Mutating a minibinder against a bacterial DUF433 protein

An arginine projecting from a loop was the most distinctive residue of the site on this target, a bacterial DUF433 domain-containing protein. It met the 93-residue minibinder where the binder's first helix ended. All structures and binding effects described here were computed rather than measured, and they may be mistaken.

Target sequence: MLTIESINLITTDPAVRGGRPCIAGTGLRVIDIAMAALFHQRAPGEIAADYDLSLAEVHAALAYYYQYKEAMDADIRAVITSADALKAERIGSRGPSLLSR

Starting binder: MSRRRRGRKLEIPPEFHDVFDEFIDDQMRPVLSNLLDGYDPERYGKIFVNIMRRRARRTGNPLLAELADYIEEEVLDELMEIVVERIEEALSR

The two are predicted to dock like this:
């Protein structure tokens, strides 16, 4: 008889990050881990240390990312677009430093 | 409880200004995307400093390592508050 074993490390909750897939109990999005690993080329151990996560949590987020890659990539593009729009509008786009000079 | 002010800026020693600007330019998208989406600024601040320290080690940049220490010890909460305030200001249009 086939038994499906689950790893219960990734959750969705409408009250957390707008329902985006997160590492359970942390508020960290799957796409946060994916962007660190893929766009900033960080090894899983480095991500775990920097984000205060277990290797199991990091690898679960990456597995979830690859399982739903098309949707996750679309979410990443949307997040980047929103961040770039804010940067261009009000926050630092033309070189406004956060620093007092 | 800090008081919010439009347009306030972080004061840090001038010797850190260039490395801070370079680092924040590289990290602005992750910072904005997390704080815009409501992630806890205190917890994100710890991640921010950890990333800065790792970059300083990887690049062998002692000034960036000193900046990470300074930010963590002196101004991290203020830095996160300033970014949140700018996000809220941008969204109030």
């Amino acid at each position: 008889m086939l038994t499906i074993e689950s790893i219960n490390l990734i959750t969705t909750d409408p009250a957390v990050r707008g329902g985006r897939p997160c590492i359970a109990g942390t508020g960290l999005r799957v796409i946060d881990i994916a962007m660190a690993a893929l766009f900033h080329q960080r090894a899983p151990g480095e991500i775990a240390a920097d984000y205060d996560l277990s290797l199991a949590e990091v690898h679960a987020a990456l597995a979830y990312y690859y399982q739903y890659k098309e949707a996750m990539d679309a979410d990443i593009r949307a997040v980047i677009t929103s961040a770039d729009a804010l940067k261009a509008e009000r926050i630092g786009s033309r070189g406004p430093s956060l620093l007092s000079r | 409880m800090s008081r919010r002010r439009r347009g306030r800026k972080l004061e840090i020693p001038p010797e850190f200004h260039d490395v801070f600007d370079e680092f924040i330019d590289d990290q602005m998208r992750p910072v904005l995307s997390n704080l815009l989406d409501g992630y806890d600024p205190e917890r994100y601040g710890k991640i921010f400093v950890n990333i800065m320290r790792r970059r300083a080690r990887r690049t062998g940049n002692p000034l960036l390592a000193e900046l990470a220490d300074y930010i963590e010890e002196e101004v991290l909460d203020e830095l996160m508050e300033i970014v949140v305030e700018r996000i809220e200001e941008a969204l109030s249009r």

That arginine was target R17. The binder's first helix also lay along the target helix bearing I80 to K87, its second helix faced target D50, and its N-terminal loop ran beside the target's tail, L98 to S100. Every mutation below was made in the binder, on the running best.

1. D25K and R29E reversed charges that had formed salt bridges with target K87 and D84, respectively, while P30L replaced a proline with no steady contact. This form of the binder was predicted to grip the target far less tightly. No reliable pose emerged, plausibly because both reversals set like charges face to face.

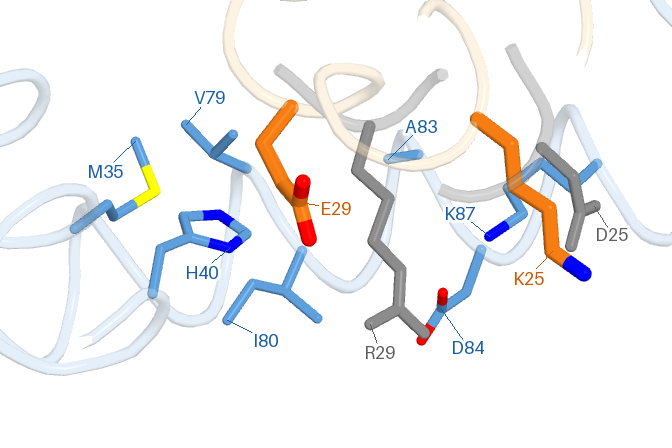
R29E and D25K near target I80, D84 and K87, with old side chains gray, new ones orange and target residues blue. Here and below, any dashes link polar atoms that lie close in one sampled model; the text counts only contacts that most of the models share.

2. H17E, R29L and Y39K altered residues that had touched, respectively, target L99 and R101, target I80 and D84, and target R17, G27 and L28. Predicted binding was far weaker than that of the running best. The binder shifted, its E17 lost the tail, L29 rested on target V79 and I80, and K39 kept only target R17. A lost salt bridge and a lysine beside an arginine were likely costs.

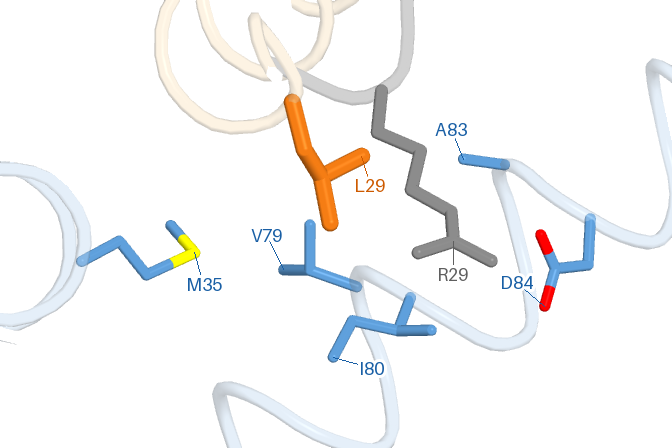
R29L beside target V79, I80 and D84.

3. K9Y replaced a lysine lying along target L98 to S100, and R54A removed an arginine that touched target E46 and paired with target D50. With these mutations, the binder was expected to grip worse. Binder Y9 kept the tail contacts, but A54 only grazed target R42 and D50, suggesting that the missing salt bridge mattered.

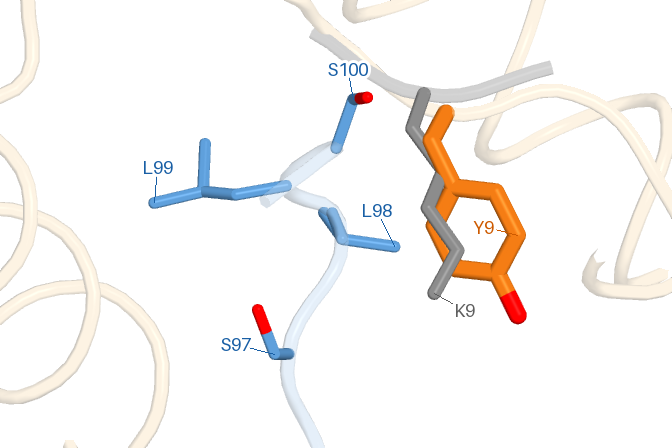
K9Y against target L98, L99 and S100.

4. K9R changed the same lysine, E11D shortened a residue that grazed target S100, and R86M replaced an arginine resting on target I91 and L98. Predicted binding improved, and this mutant became the running best. Binder R9 added a hydrogen bond to the backbone of target S97, D11 stayed peripheral, and M86 lay against target R90. The new bond or the removal of positive charge near target R90 may have helped, but neither was tested alone.

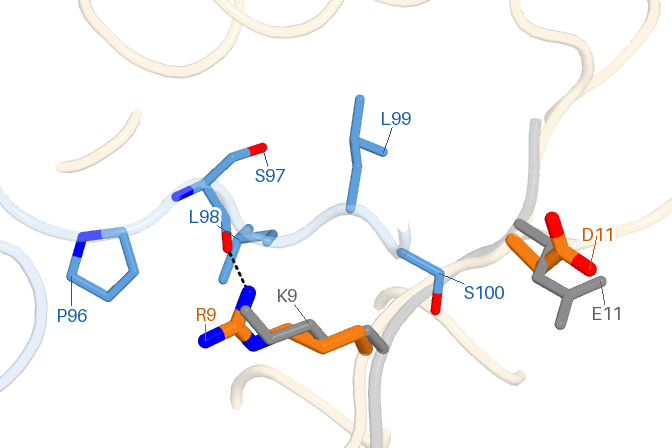
K9R and E11D along target P96 to S100.

5. D37G removed an aspartate salt-bridged to target R17, R20 and R29. It came with E89W, at a glancing contact with target R90, and A90L, against target L86. The computed effect on binding was strongly negative. The binder found no dependable placement, perhaps because glycine offered the arginines no countercharge and loosened the helix end.

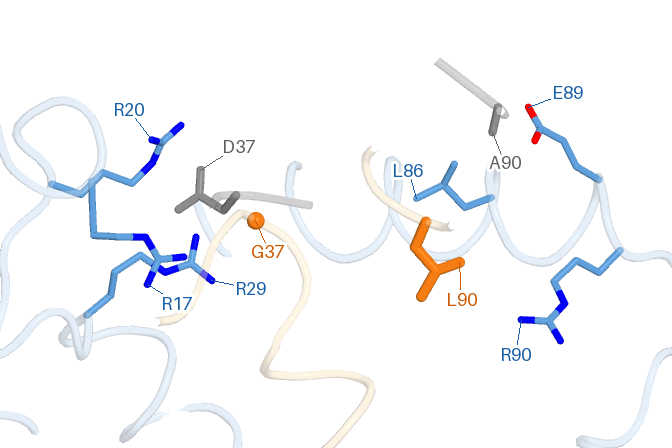
D37G and A90L with target R17, R20, R29 and L86.

6. D37P replaced that aspartate again, M28Q changed a methionine touching target K87 and L98, and G38Y enlarged a loop residue with no steady partner. This form was predicted to hold the target far less tightly. Its pose was uncertain. Proline removed the charge, and both it and the loss of a flexible glycine could have strained the turn out of the helix.

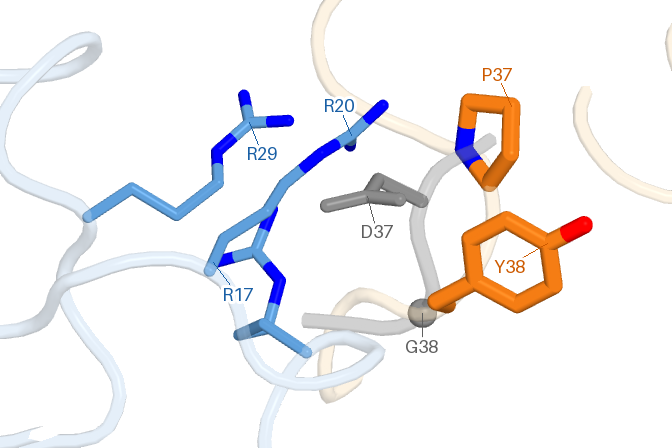
D37P and G38Y laid onto the earlier pose, near target R17, R20 and R29.

7. H17I replaced the histidine on target L99 and R101, M28H the methionine on target K87 and L98, and P30L a proline brushing target H40. Modelled binding was on par with that of the running best, which was retained. Binder I17 kept target L99, H28 hydrogen-bonded to target D84, and L30 met target M35 and H40. Gains may have balanced losses.

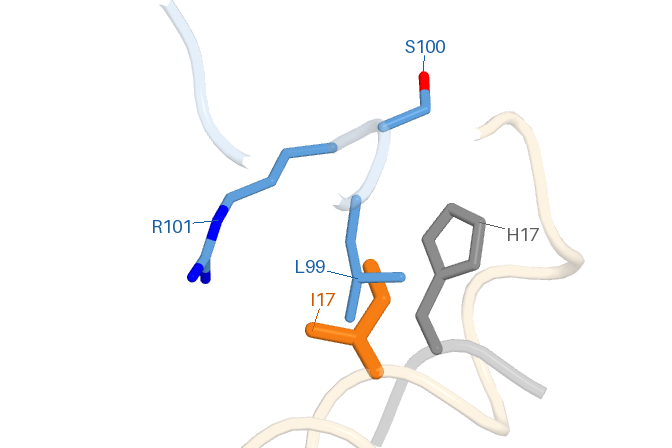
H17I beside target L99, S100 and R101.

8. N34S changed an asparagine hydrogen-bonded to target D32, Y39I removed the ring lying on target R17, G27 and L28, and M86D changed the methionine on target R90. With these mutations, the binder was predicted to grip far worse. No trustworthy pose was available to explain this, although branched isoleucine may have been a poor substitute for a flat ring.

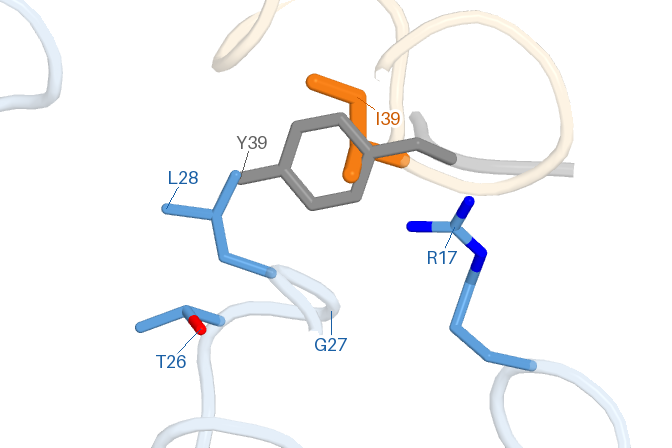
Y39I near target R17, G27 and L28.

9. D37N neutralized the aspartate facing the target's arginine cluster, I47F enlarged a residue on target Y51, and A90K put a charge against target L86. Computed binding deteriorated sharply, and the binder could not be placed reliably. Asparagine nearly matches aspartate in shape, which pointed to a need for the charge, though the other mutations could also have contributed.

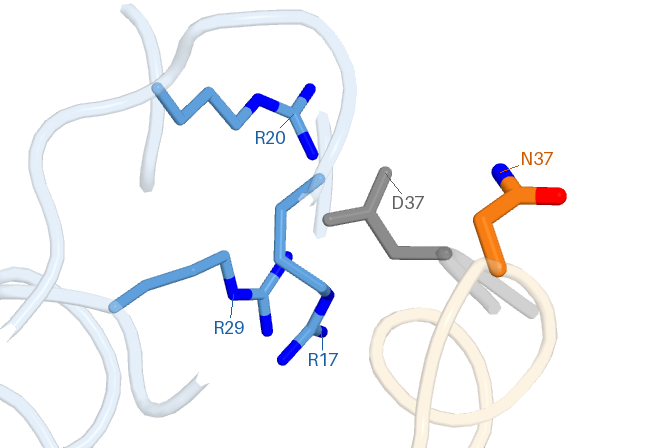
D37N superimposed on the earlier pose, with target R17, R20 and R29.

10. L10D replaced a leucine that touched target L99 and formed backbone hydrogen bonds with target L98 and S100. L32A trimmed a leucine against target A83, L86 and K87, and K46M changed a residue without steady contact. The predicted effect was strongly negative. No pose was convincing, possibly because hydrophobic contact had been stripped from both the target's tail and its helix.

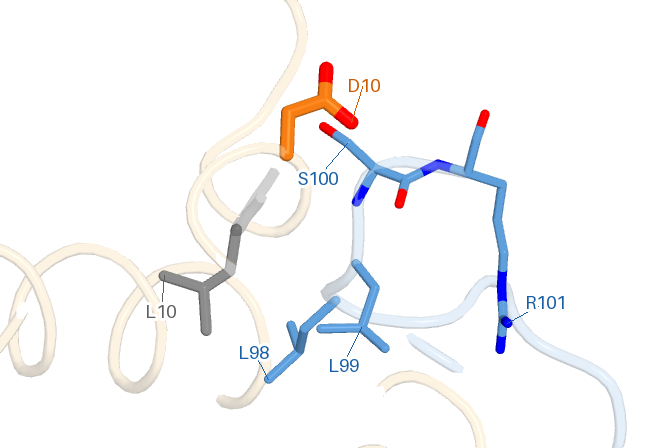
L10D laid onto the earlier pose, beside target L98 to R101.

11. Y39E replaced the ring on target R17, G27 and L28, I51G removed a side chain on target Y51, and E89K reversed a charge grazing target R90. This form was expected to grip far less tightly. Binder E39 formed a salt bridge with target R17 but left target G27 and L28, while binder N50 lost target D50. The new charge pair apparently could not offset the lost packing.

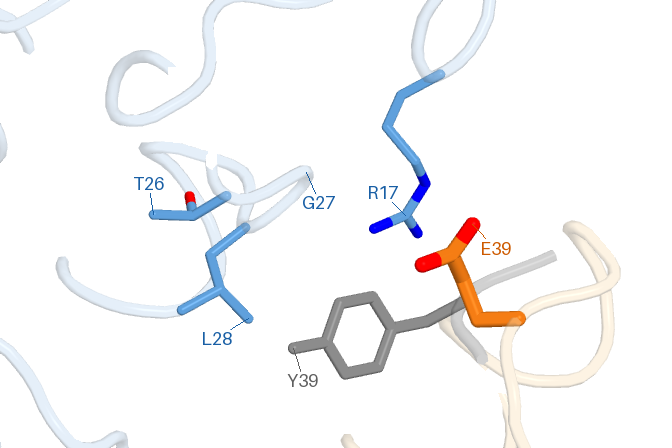
Y39E with target R17, G27 and L28.

12. F20Y modified a ring on target L98 and L99, while S33R and N34L replaced residues hydrogen-bonded to target R29 and D32, respectively. Predicted binding was far weaker than that of the running best. The binder moved, with R33 reaching target M35, H40, V79 and I80, Y20 turning to target G92 and R94, and L10 losing its backbone pairing with target L98. Larger side chains at 33 and 34 may have forced the move.

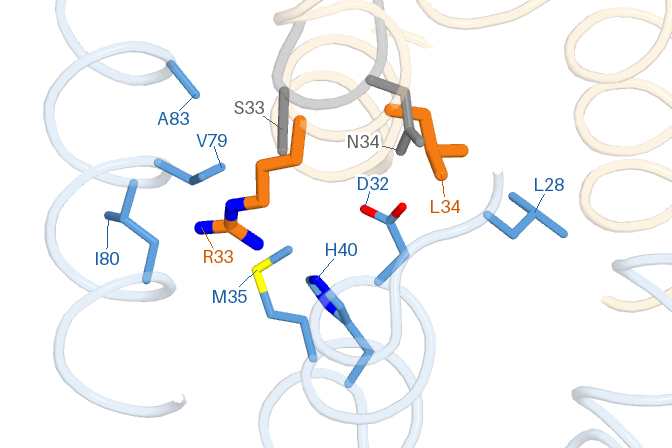
S33R and N34L among target D32, M35, H40 and V79.

13. P30D replaced the proline brushing target H40, and Y39F removed the hydroxyl from the ring on target R17, G27 and L28. With this pair, the binder was predicted to grip better, and it became the running best. Binder D30 hydrogen-bonded to target H40, and F39 kept the ring's contacts. Binder R43 gained bonds to the backbone of target Y51 and D52, and R54 paired with target E46, although N34 lost its bond to target D32. Replacing a proline within a helix while keeping the ring may have improved the fit, but the mutations were not separated.

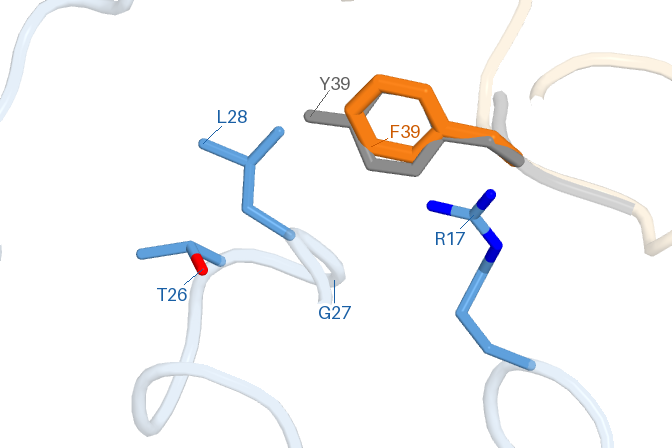
Y39F against target R17, G27 and L28.

14. R29Y replaced the binder arginine that touched target I80 and paired with target D84, and F39Y restored the hydroxyl beside target G27. Modelled binding deteriorated. Binder Y29 hydrogen-bonded to target D84 and Y39 to the backbone of target T26, but binder S33, N34 and R43 each lost hydrogen bonding. A neutral bond may have been a poor exchange for the salt bridge, and the hydroxyl may also have cost something.

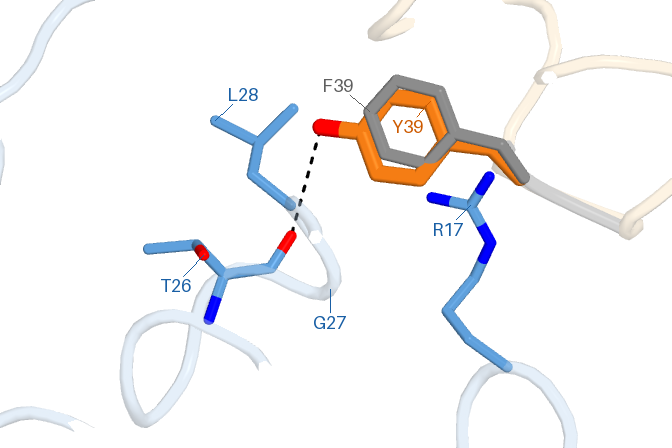
F39Y beside target R17, T26, G27 and L28.

15. L10W enlarged the leucine paired with the target's tail, F39Y altered the ring on target R17, and R43L removed the arginine bonded to the backbone of target Y51 and D52. The computed effect on binding was negative. In a shifted pose, binder L43 took over target G27 and L28, Y39 only skimmed target R17, and R9 and W10 lost their tail packing. Tryptophan was perhaps too bulky there.

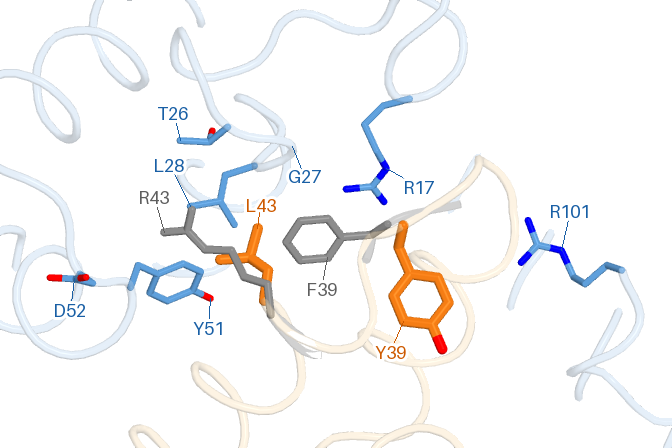
R43L and F39Y with target R17, L28, Y51 and D52.

16. F20Y again modified the ring on target L98 and L99, now with E89D at the glancing contact with target R90. This form was predicted to grip about as tightly, and it was not carried forward. Binder Y20 kept target L99 and hydrogen-bonded to the backbone of target S97, while D89 made no steady contact. This tolerance suggested that mutant 12 had suffered mainly from S33R, N34L or both.

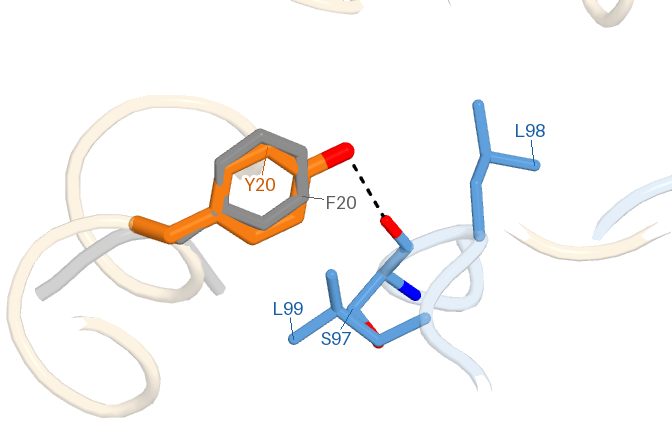
F20Y near target S97, L98 and L99.

17. H17E changed the histidine on target L99, D21N an aspartate grazing target S97 and L99, and N50R an asparagine bonded to the backbone of target D50. Computed binding was weaker than that of the running best. Binder R50 kept the old contacts, but the pose shifted, E17 and N21 had no steady partners, and R9 lost its tail packing. Since isoleucine had been tolerated at 17, a negative charge beside target L99 was a plausible cause.

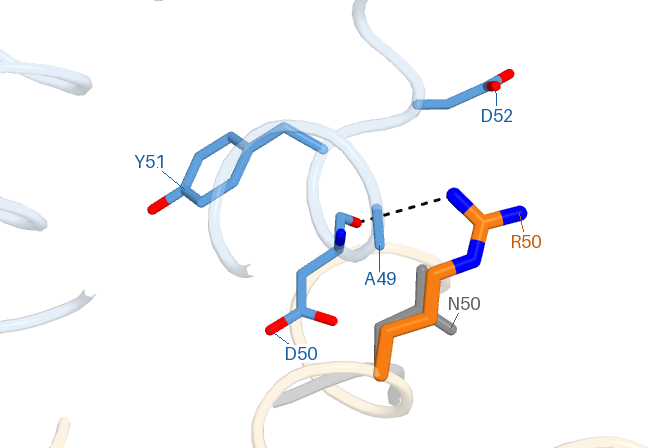
N50R beside target A49 to D52.

18. D37I replaced the aspartate at the target's arginine cluster, F39L the ring on target R17, G27 and L28, and R43L the arginine bonded to target Y51 and D52. With these mutations, the binder was expected to grip far worse. Binder I37 still touched target R17 and R20, and L39 kept the ring's partners, but L43 made no steady contact. Nonpolar packing apparently could not replace the salt bridges and hydrogen bonds.

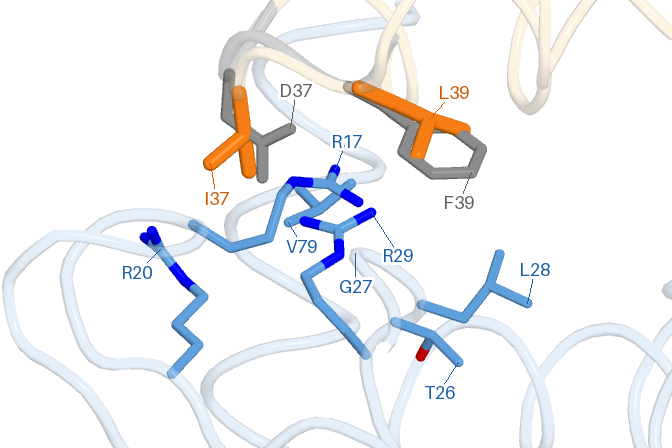
D37I and F39L with target R17, R20, L28 and R29.

19. M28D changed the methionine on target K87, F39Q the ring on target R17, G27 and L28, and I82M a residue just reaching target L98. Predicted binding deteriorated greatly. The pose shifted, and binder Q39 hydrogen-bonded to target R17 but left target G27 and L28. Binder D28 and M82 had no steady partners, and tail contacts thinned. Lost packing at 28 and 39 probably contributed.

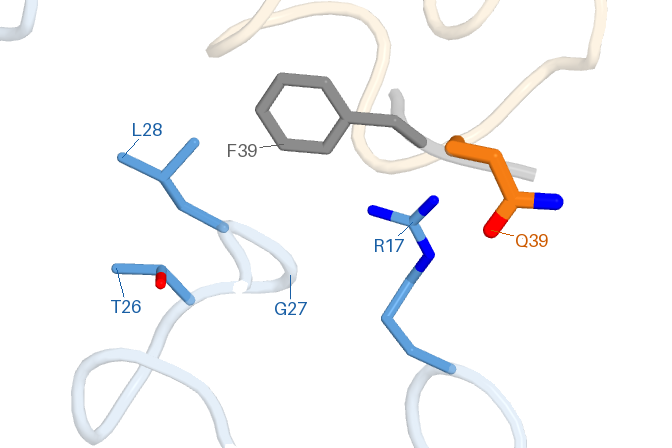
F39Q near target R17, G27 and L28.

The best design overall was mutant 13, which carried K9R, E11D and R86M together with P30D and Y39F. It was predicted to bind far better than the starting binder, and its interface was modelled with confidence.

Final binder: MSRRRRGRRLDIPPEFHDVFDEFIDDQMRDVLSNLLDGFDPERYGKIFVNIMRRRARRTGNPLLAELADYIEEEVLDELMEIVVEMIEEALSR

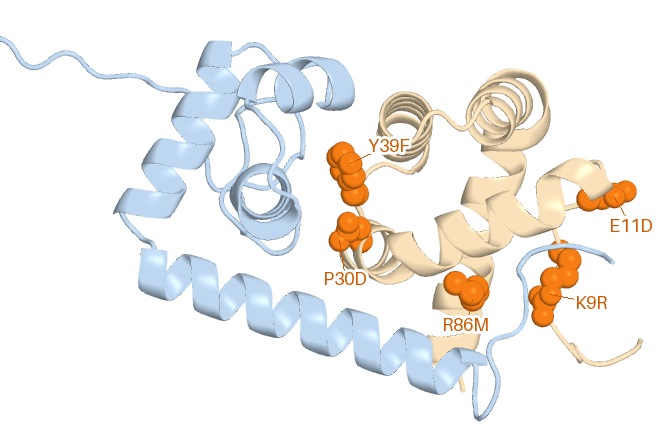
The final complex, with the target pale blue, the binder pale orange and side chains that differ from the start as orange spheres.

Because mutations always came in groups, the preferences of single positions remained inferences. The predictions most consistently favored aspartate at binder position 37, facing target R17, R20 and R29, and an aromatic ring at 39, phenylalanine in the best design, against target R17, G27 and L28. Along the first helix they favored arginine at 29 for target D84, aspartate at 30 for target H40, leucine at 32 against the target's helix, and small polar residues at 33 and 34. On the second helix, they favored arginines at 43 and 54 to meet the backbone and acidic side chains around target D50.

At the target's tail, the predictions favored leucine at binder position 10 with its backbone pairing intact, arginine at 9, an uncharged residue at 17 and an aromatic one at 20, with methionine at 86 nearby. They disfavored removing the charge at 37 or the ring at 39, reversing charges in salt bridges, crowding 33 and 34, and placing acidic side chains against the tail's leucines.